Fitting a minibinder to an HNH nuclease domain protein

How does a small helical protein hold a surface that mixes exposed hydrophobic side chains, bare loop backbone and acidic groups? Each calls for different chemistry, and all lie close together at this site on an HNH nuclease domain-containing protein from Leifsonia xyli.

The target sequence is: MIPATVKKAVLTRDGGVCVLASFGCLGEATACDHRIGRGMGGGRGLDVPVNLVAACVLCNGLKEDDTQFQRECARRGLKIRRTQTTTQDLENAARIPVQYPDGTWWTLTGTTKRPLRADEANTLITRHGLDQNRRKAS

The 66-residue starting binder is: QIYPEVSKEDLDRLIKYIEKRFKSPGSFSKLMASFNERRKNAPDDPPEQLRILQELIREVYRKEQQ

Computed backbone of the complex, before any changes:
Amino acid sequence: MIPATVKKAVLTRDGGVCVLASFGCLGEATACDHRIGRGMGGGRGLDVPVNLVAACVLCNGLKEDDTQFQRECARRGLKIRRTQTTTQDLENAARIPVQYPDGTWWTLTGTTKRPLRADEANTLITRHGLDQNRRKAS
Amino acid sequence: QIYPEVSKEDLDRLIKYIEKRFKSPGSFSKLMASFNERRKNAPDDPPEQLRILQELIREVYRKEQQ
């Protein structure tokens, strides 16, 4: 269970609107979504704002069930592979930017965020291997 | 918007997901009856059908929070 103070800070930072923004998105955020997944039985150190984004219940669930959406989230900094330590995980969450639904890029600094130019963001996404999924033609 | 194109396959995936989420057969059947009636005005128009479905899901979610 994410602490209520953390959830409030994340929803406030993200304007109460779902950051995942899938094709079925409901708009209003009512939950927090982990950028780096906690896995079974662990990872309380990952329940911190730098690793969380605001999400609607539908997008949060779809990210767990739909591989295509998972790849799309990865390209937007919203799905990051776990490493061997929480310290490295949180350093990655702070370094890897997030693309918000309006197409703008931001680094999450905790309960706040800073804008980042798209070229700098793309360099970081590529450096961390988050865009190596095969591009879908269409 | 990050997803400018909505396909019939995307709609089918969403419907399958909400069926799994709605454990009550009555709630899902009612939603699908409304969806099927309203999408008659948007044949072969997946983006508009998605909009209709999203509105119906929001109504269900809002009622469940009461």
């Amino acid at each position: 269970m994410i602490p209520a103070t953390v959830k409030k800070a994340v929803l406030t930072r993200d304007g109460g609107v779902c950051v995942l923004a899938s094709f079925g998105c409901l708009g209003e955020a009512t939950a927090c979504d982990h950028r780096i997944g906690r896995g079974m039985g662990g990872g309380r150190g990952l329940d911190v704002p730098v690793n969380l984004v605001a999400a609607c219940v539908l997008c949060n669930g779809l990210k767990e069930d739909d591989t295509q959406f998972q790849r799309e989230c990865a390209r937007r900094g919203l799905k990051i592979r776990r490493t061997q330590t929480t310290t490295q995980d949180l350093e990655n969450a702070a370094r890897i930017p997030v693309q918000y639904p309006d197409g703008t890029w931001w680094t999450l600094t905790g309960t706040t965020k800073r804008p980042l130019r798209a070229d700098e963001a793309n360099t970081l996404i590529t450096r961390h291997g988050l865009d190596q999924n095969r591009r879908k033609a269409s | 918007q990050i997803y400018p194109e909505v396909s019939k396959e995307d709609l089918d995936r969403l419907i399958k997901y909400i069926e799994k989420r709605f454990k009550s057969p009555g709630s899902f059947s009612k939603l699908m009856a409304s969806f099927n009636e309203r999408r008659k005005n948007a044949p072969d128009d997946p983006p508009e059908q998605l909009r209709i479905l999203q509105e119906l899901i929001r109504e269900v979610y809002r009622k469940e929070q009461q």

All structures and binding effects here are computed, not measured. Each mutant is made from, and compared with, the baseline, the best design so far. Mutated residues always belong to the binder.

Problem: Gln54, in helix 3, hydrogen-bonds to the backbone of target Phe23 and Cys25 and rests on Gly24. Is the predicted effect of Gln54→Met on affinity positive, negative or null?

Solution: Negative. The mutant has no reliable pose, but methionine's side chain cannot donate hydrogen bonds, which probably leaves that loop backbone unsatisfied.

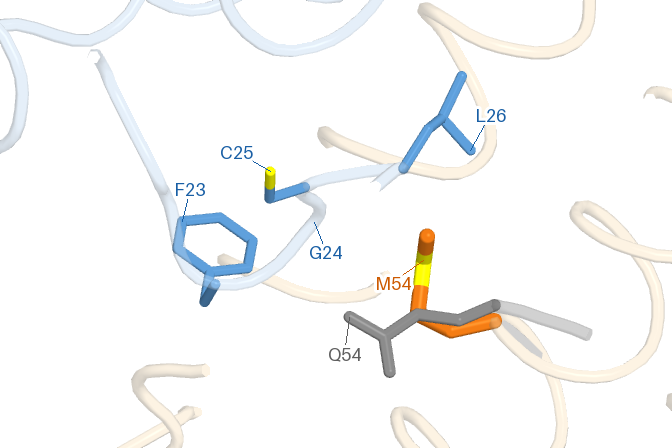
Gln54→Met beside target Phe23, Gly24, Cys25 and Leu26, with the old side chain gray, the new one orange and the target blue. Dashes in these pictures mark polar contacts in a single prediction; a bond that most other predictions lack is treated as absent in the text.

Problem: Leu14, in helix 1, lies against target Leu58. After Leu14→Val, is the binder expected to bind more or less avidly?

Solution: Apparently neither. Valine meets target Phe23 instead, while binder Tyr17 picks up Leu58, so one hydrophobic contact seems to replace another. Leucine stays.

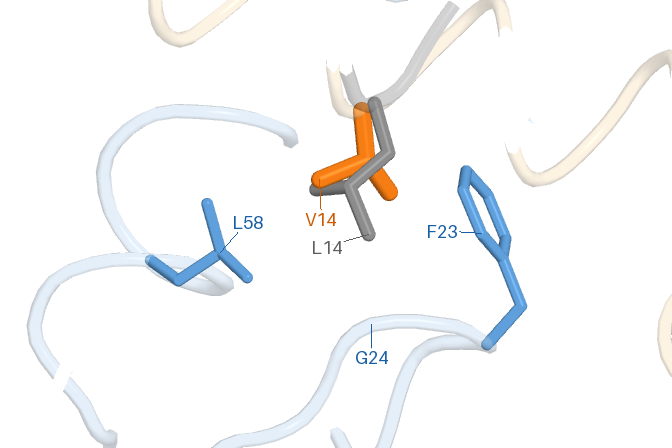
Leu14→Val with target Phe23, Gly24 and Leu58.

Problem: At the same spot against target Leu58, is Leu14→Tyr a predicted upgrade or downgrade?

Solution: A downgrade. The binder's placement becomes uncertain; a large ring with a hydroxyl may fit poorly here.

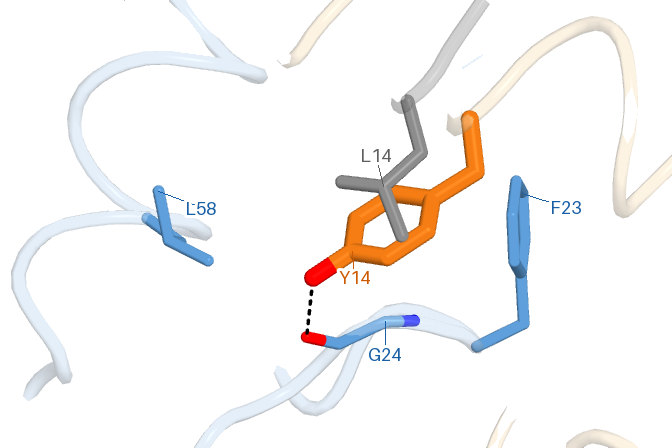
Leu14→Tyr with target Phe23, Gly24 and Leu58.

Problem: Gln1 grazes target Pro101. In helix 1, Asp10 and Arg13 both touch target Phe23, and Arg13 forms a salt bridge with Asp66. Would Gln1→Leu, Asp10→Phe and Arg13→Glu together be worth keeping?

Solution: No, predicted binding declines, and no dependable pose emerges. Putting an acid opposite Asp66 is a plausible cause, though the three mutations cannot be separated.

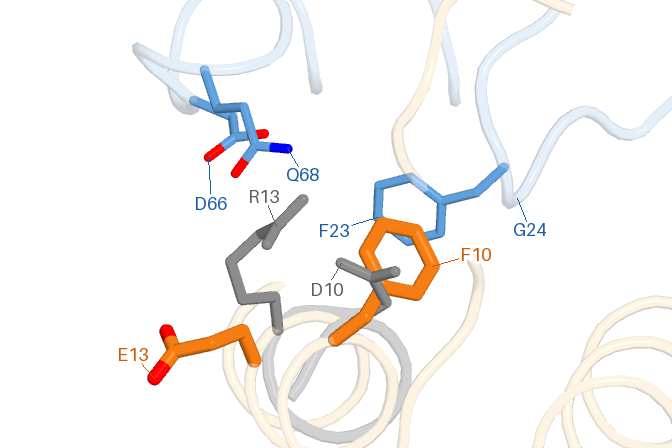
Arg13→Glu and Asp10→Phe, laid onto the baseline's pose, with target Phe23, Gly24, Asp66 and Gln68.

Problem: Tyr3, in the binder's opening loop, contacts target Ala21, Ser22, Phe69 and Glu72, hydrogen-bonding to the last. Is Tyr3→Trp predicted to be at least as good as the baseline?

Solution: Yes, it roughly matches it and is not adopted. Its pose is too uncertain for contacts to explain the tie.

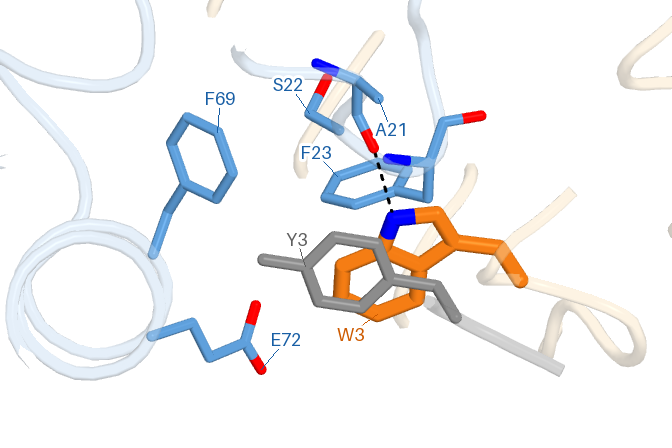
Tyr3→Trp with target Ala21, Ser22, Phe23, Phe69 and Glu72.

Problem: Back at the contact with target Leu58, what is the computed effect of Leu14→Arg on affinity?

Solution: Negative. No trustworthy pose results, but pressing a charge against a hydrophobic patch is likely to be costly.

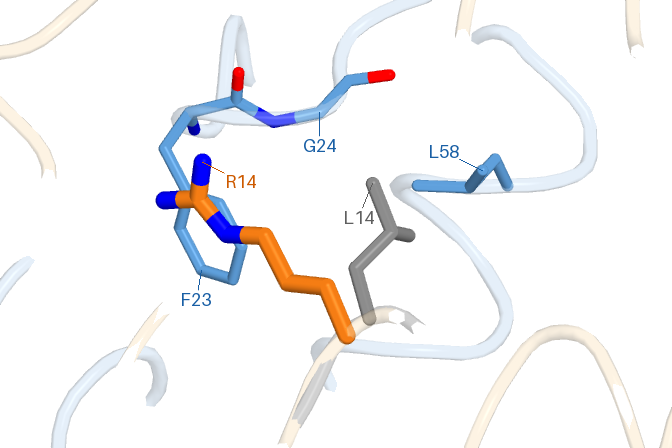
Leu14→Arg, laid onto the baseline's pose, with target Phe23, Gly24 and Leu58.

Problem: Leu50, in helix 3, only brushes target Phe23 and Gly24. After Leu50→Asn, is modelled binding tighter or looser?

Solution: It looks unchanged, although the pose is doubtful. So light a contact may leave little to lose. The baseline stands.

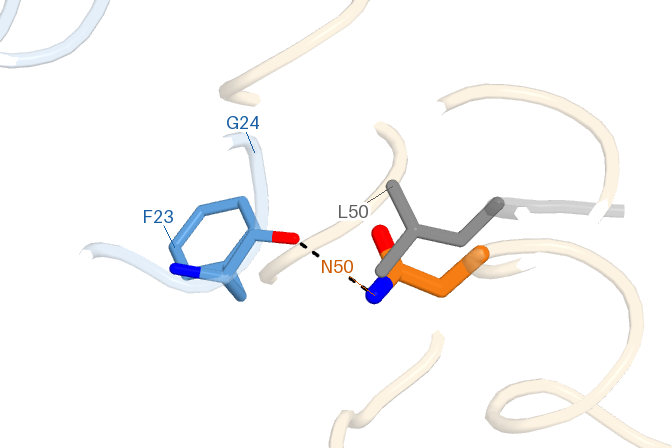
Leu50→Asn with target Phe23 and Gly24.

Problem: Tyr3→Phe removes the hydroxyl from the ring that hydrogen-bonds to target Glu72. Is it a predicted upgrade or downgrade?

Solution: Neither; a sideways move, so tyrosine remains. Phenylalanine keeps target Ala21, Ser22 and Phe69, adds Phe23 and loses Glu72. That hydrogen bond appears dispensable.

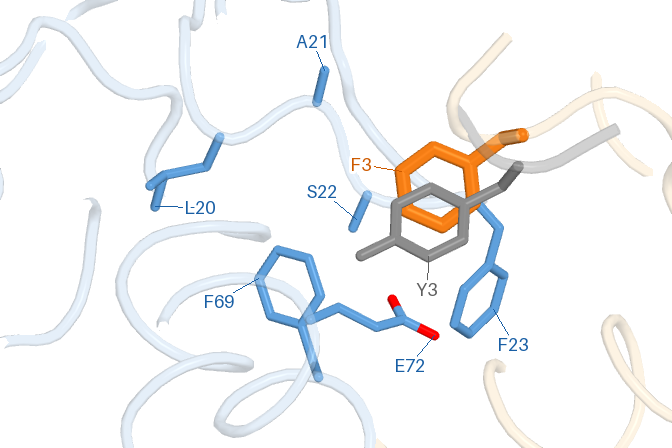
Tyr3→Phe with target Leu20, Ala21, Ser22, Phe23, Phe69 and Glu72.

Problem: Arg13 touches target Phe23 and pairs with Asp66, Gln54 bonds to the loop backbone, and Glu55 has no lasting contact. Would Arg13→Lys, Gln54→Lys and Glu55→Asp be worth adopting together?

Solution: Not especially; predicted binding barely changes. Lys13 keeps the salt bridge, Lys54 still bonds to the backbone of target Phe23 and Cys25, and Asp55 makes no stable contact. Other contacts shift, but preserving those polar links may explain the tie.

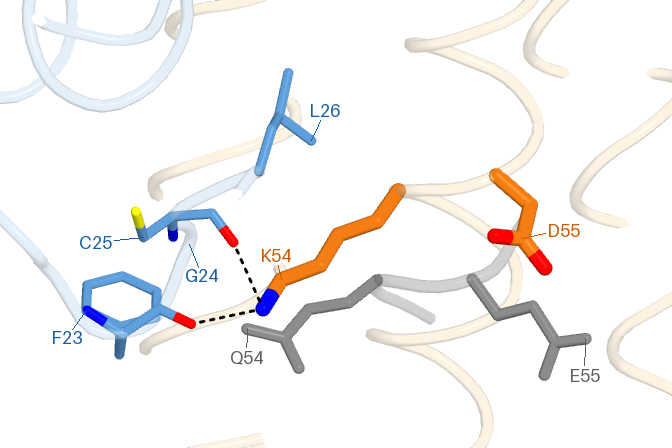
Gln54→Lys and Glu55→Asp with target Phe23, Gly24, Cys25 and Leu26.

Problem: Tyr17, in helix 1, leans on target Gly61 and Asp65. Does Tyr17→Val at least equal the baseline in predicted binding?

Solution: Yes, it far surpasses it and becomes the new baseline. Valine sits on target Gly61 and Leu62. Binder Ile18 now reaches Leu58, Lys20 forms a salt bridge with Asp65, and Gln54 gains a hydrogen bond to the Gly24 backbone, while Ile2 loses target Arg76. Glycine leaves the target helix exposed, and a smaller partner probably lets the two helices settle together.

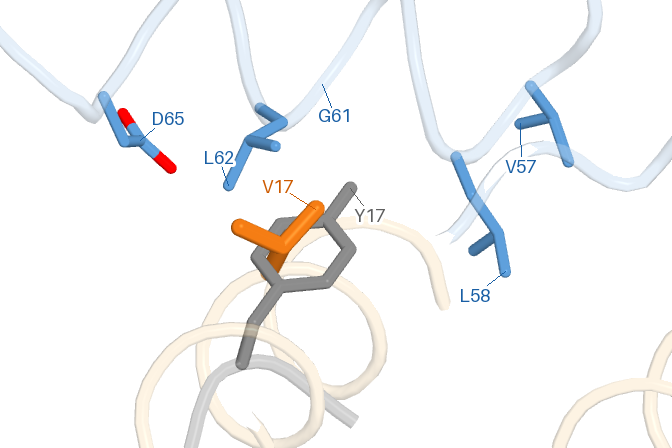
Tyr17→Val with target Val57, Leu58, Gly61, Leu62 and Asp65.

Problem: With Val17 in place, Leu14 touches both target Phe23 and Leu58. Is the predicted effect of Leu14→Tyr now positive, negative or null?

Solution: Strongly negative. Again the pose is unresolved, and again the ring may be too bulky or polar for this patch.

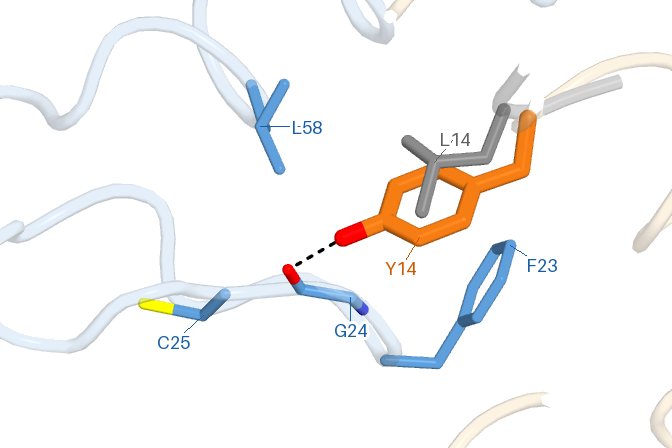
Leu14→Tyr with target Phe23, Gly24, Cys25 and Leu58.

Problem: Leu50 now rests on target Phe23. After Leu50→Ala, is the binder expected to hold on more or less avidly?

Solution: Less avidly, it seems. Alanine makes no lasting contact, binder Leu14 trades Phe23 for Gly24, and Gln54 loses its bond to Gly24. Asparagine was tolerated when this position only grazed the target, so the firmer contact may now matter more.

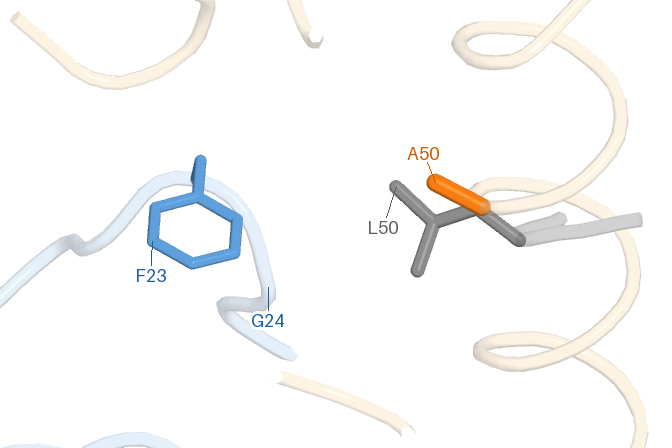
Leu50→Ala with target Phe23 and Gly24.

Problem: Tyr61, in helix 3, began with a hydrogen bond to target Thr30 but in this baseline just lies on Val57. Is Tyr61→Leu a predicted upgrade or downgrade?

Solution: An upgrade, and it is carried forward. Leucine only skims target Leu26 and Val57, so the contacts do not explain the gain.

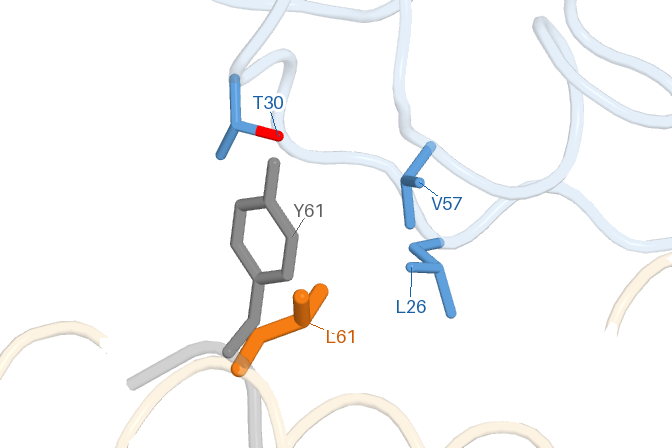
Tyr61→Leu with target Leu26, Thr30 and Val57.

Problem: Leu14 still spans target Phe23 and Leu58. Would Leu14→His be worth keeping?

Solution: No, predicted binding falls sharply. The pose is unreliable, but a polar ring is probably a poor partner for two hydrophobic side chains.

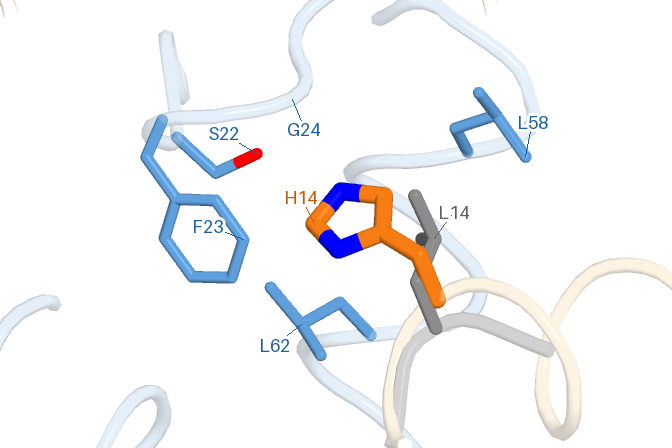
Leu14→His with target Ser22, Phe23, Gly24, Leu58 and Leu62.

Problem: Leu14→Gln offers the same two target residues a flexible, uncharged side chain. Is it predicted to match or beat the baseline?

Solution: No, it falls far short. Glutamine keeps Phe23 but loses Leu58, and binder Arg13 replaces Val6 on Phe23. Since glutamine is near leucine in size, polarity is the likelier problem.

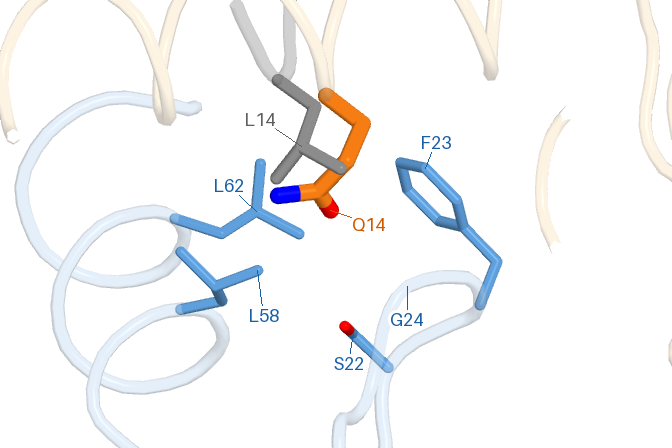
Leu14→Gln with target Ser22, Phe23, Gly24, Leu58 and Leu62.

Problem: Pro4, in the opening loop, has no lasting contact; Arg13 pairs with target Asp66; and Ile57, in helix 3, sits on target Leu26 and Leu58. What is the computed effect of Pro4→Arg, Arg13→Lys and Ile57→Val together?

Solution: Positive, and all three are kept. Arg4 grazes target Phe23 and Gln68, Lys13 lies against Asp66 and retains the salt bridge, and Val57 keeps both leucines. The pose shifts: binder Leu14 gains Gly24, Val17 gains Leu58, and Arg21 loses a hydrogen bond to target Asn60. A better overall seating may be responsible, but no single mutation can claim the credit.

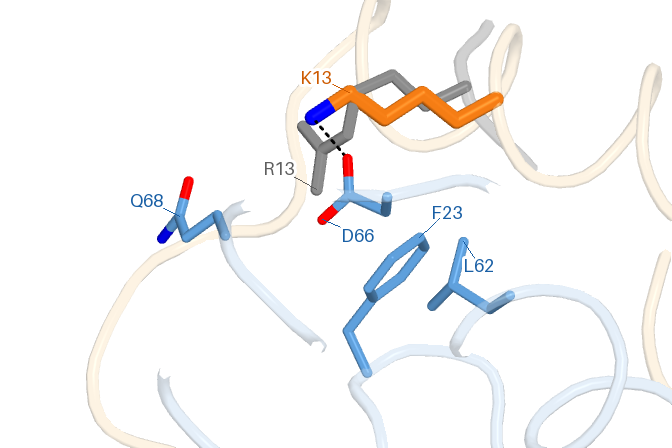
Arg13→Lys with target Phe23, Leu62, Asp66 and Gln68.

That mutant is the best overall, with a confidently modelled interface and far better predicted binding than the start. It carries Pro4→Arg, Arg13→Lys, Tyr17→Val, Ile57→Val and Tyr61→Leu.

Its sequence is: QIYREVSKEDLDKLIKVIEKRFKSPGSFSKLMASFNERRKNAPDDPPEQLRILQELVREVLRKEQQ

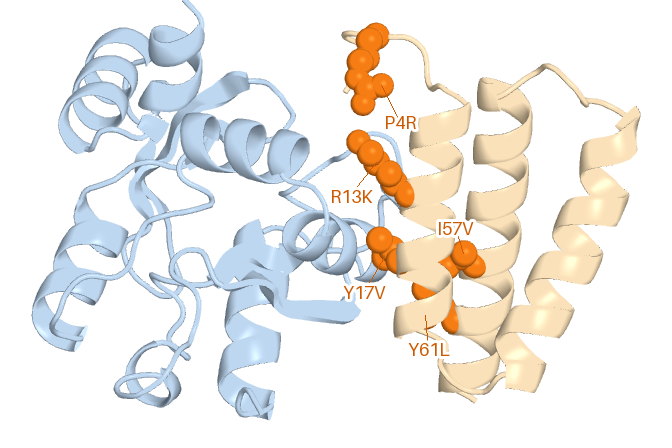
The final complex, with the target pale blue, the binder pale orange and side chains that differ from the start as orange spheres.

For this target, the predictions favor compact hydrophobic side chains at the center: leucine at binder position 14 against target Phe23 and Gly24, valine at 17 over Leu58, Gly61 and Leu62, and leucine at 50 on Phe23. Binder Ile18 and Val57 also cover Leu58, and leucine is preferred to tyrosine at 61.

Around that core, the favored design offers hydrogen-bond donors to the target's loop backbone, Gln54 to Gly24 and Cys25 and Arg58 to Leu26, and positive charges to its acids, Lys13 to Asp66 and Lys20 to Asp65. The predictions argue against polar, charged or bulky residues at 14, tyrosine at 17, alanine at 50, methionine at 54 and, more tentatively, an acid at 13.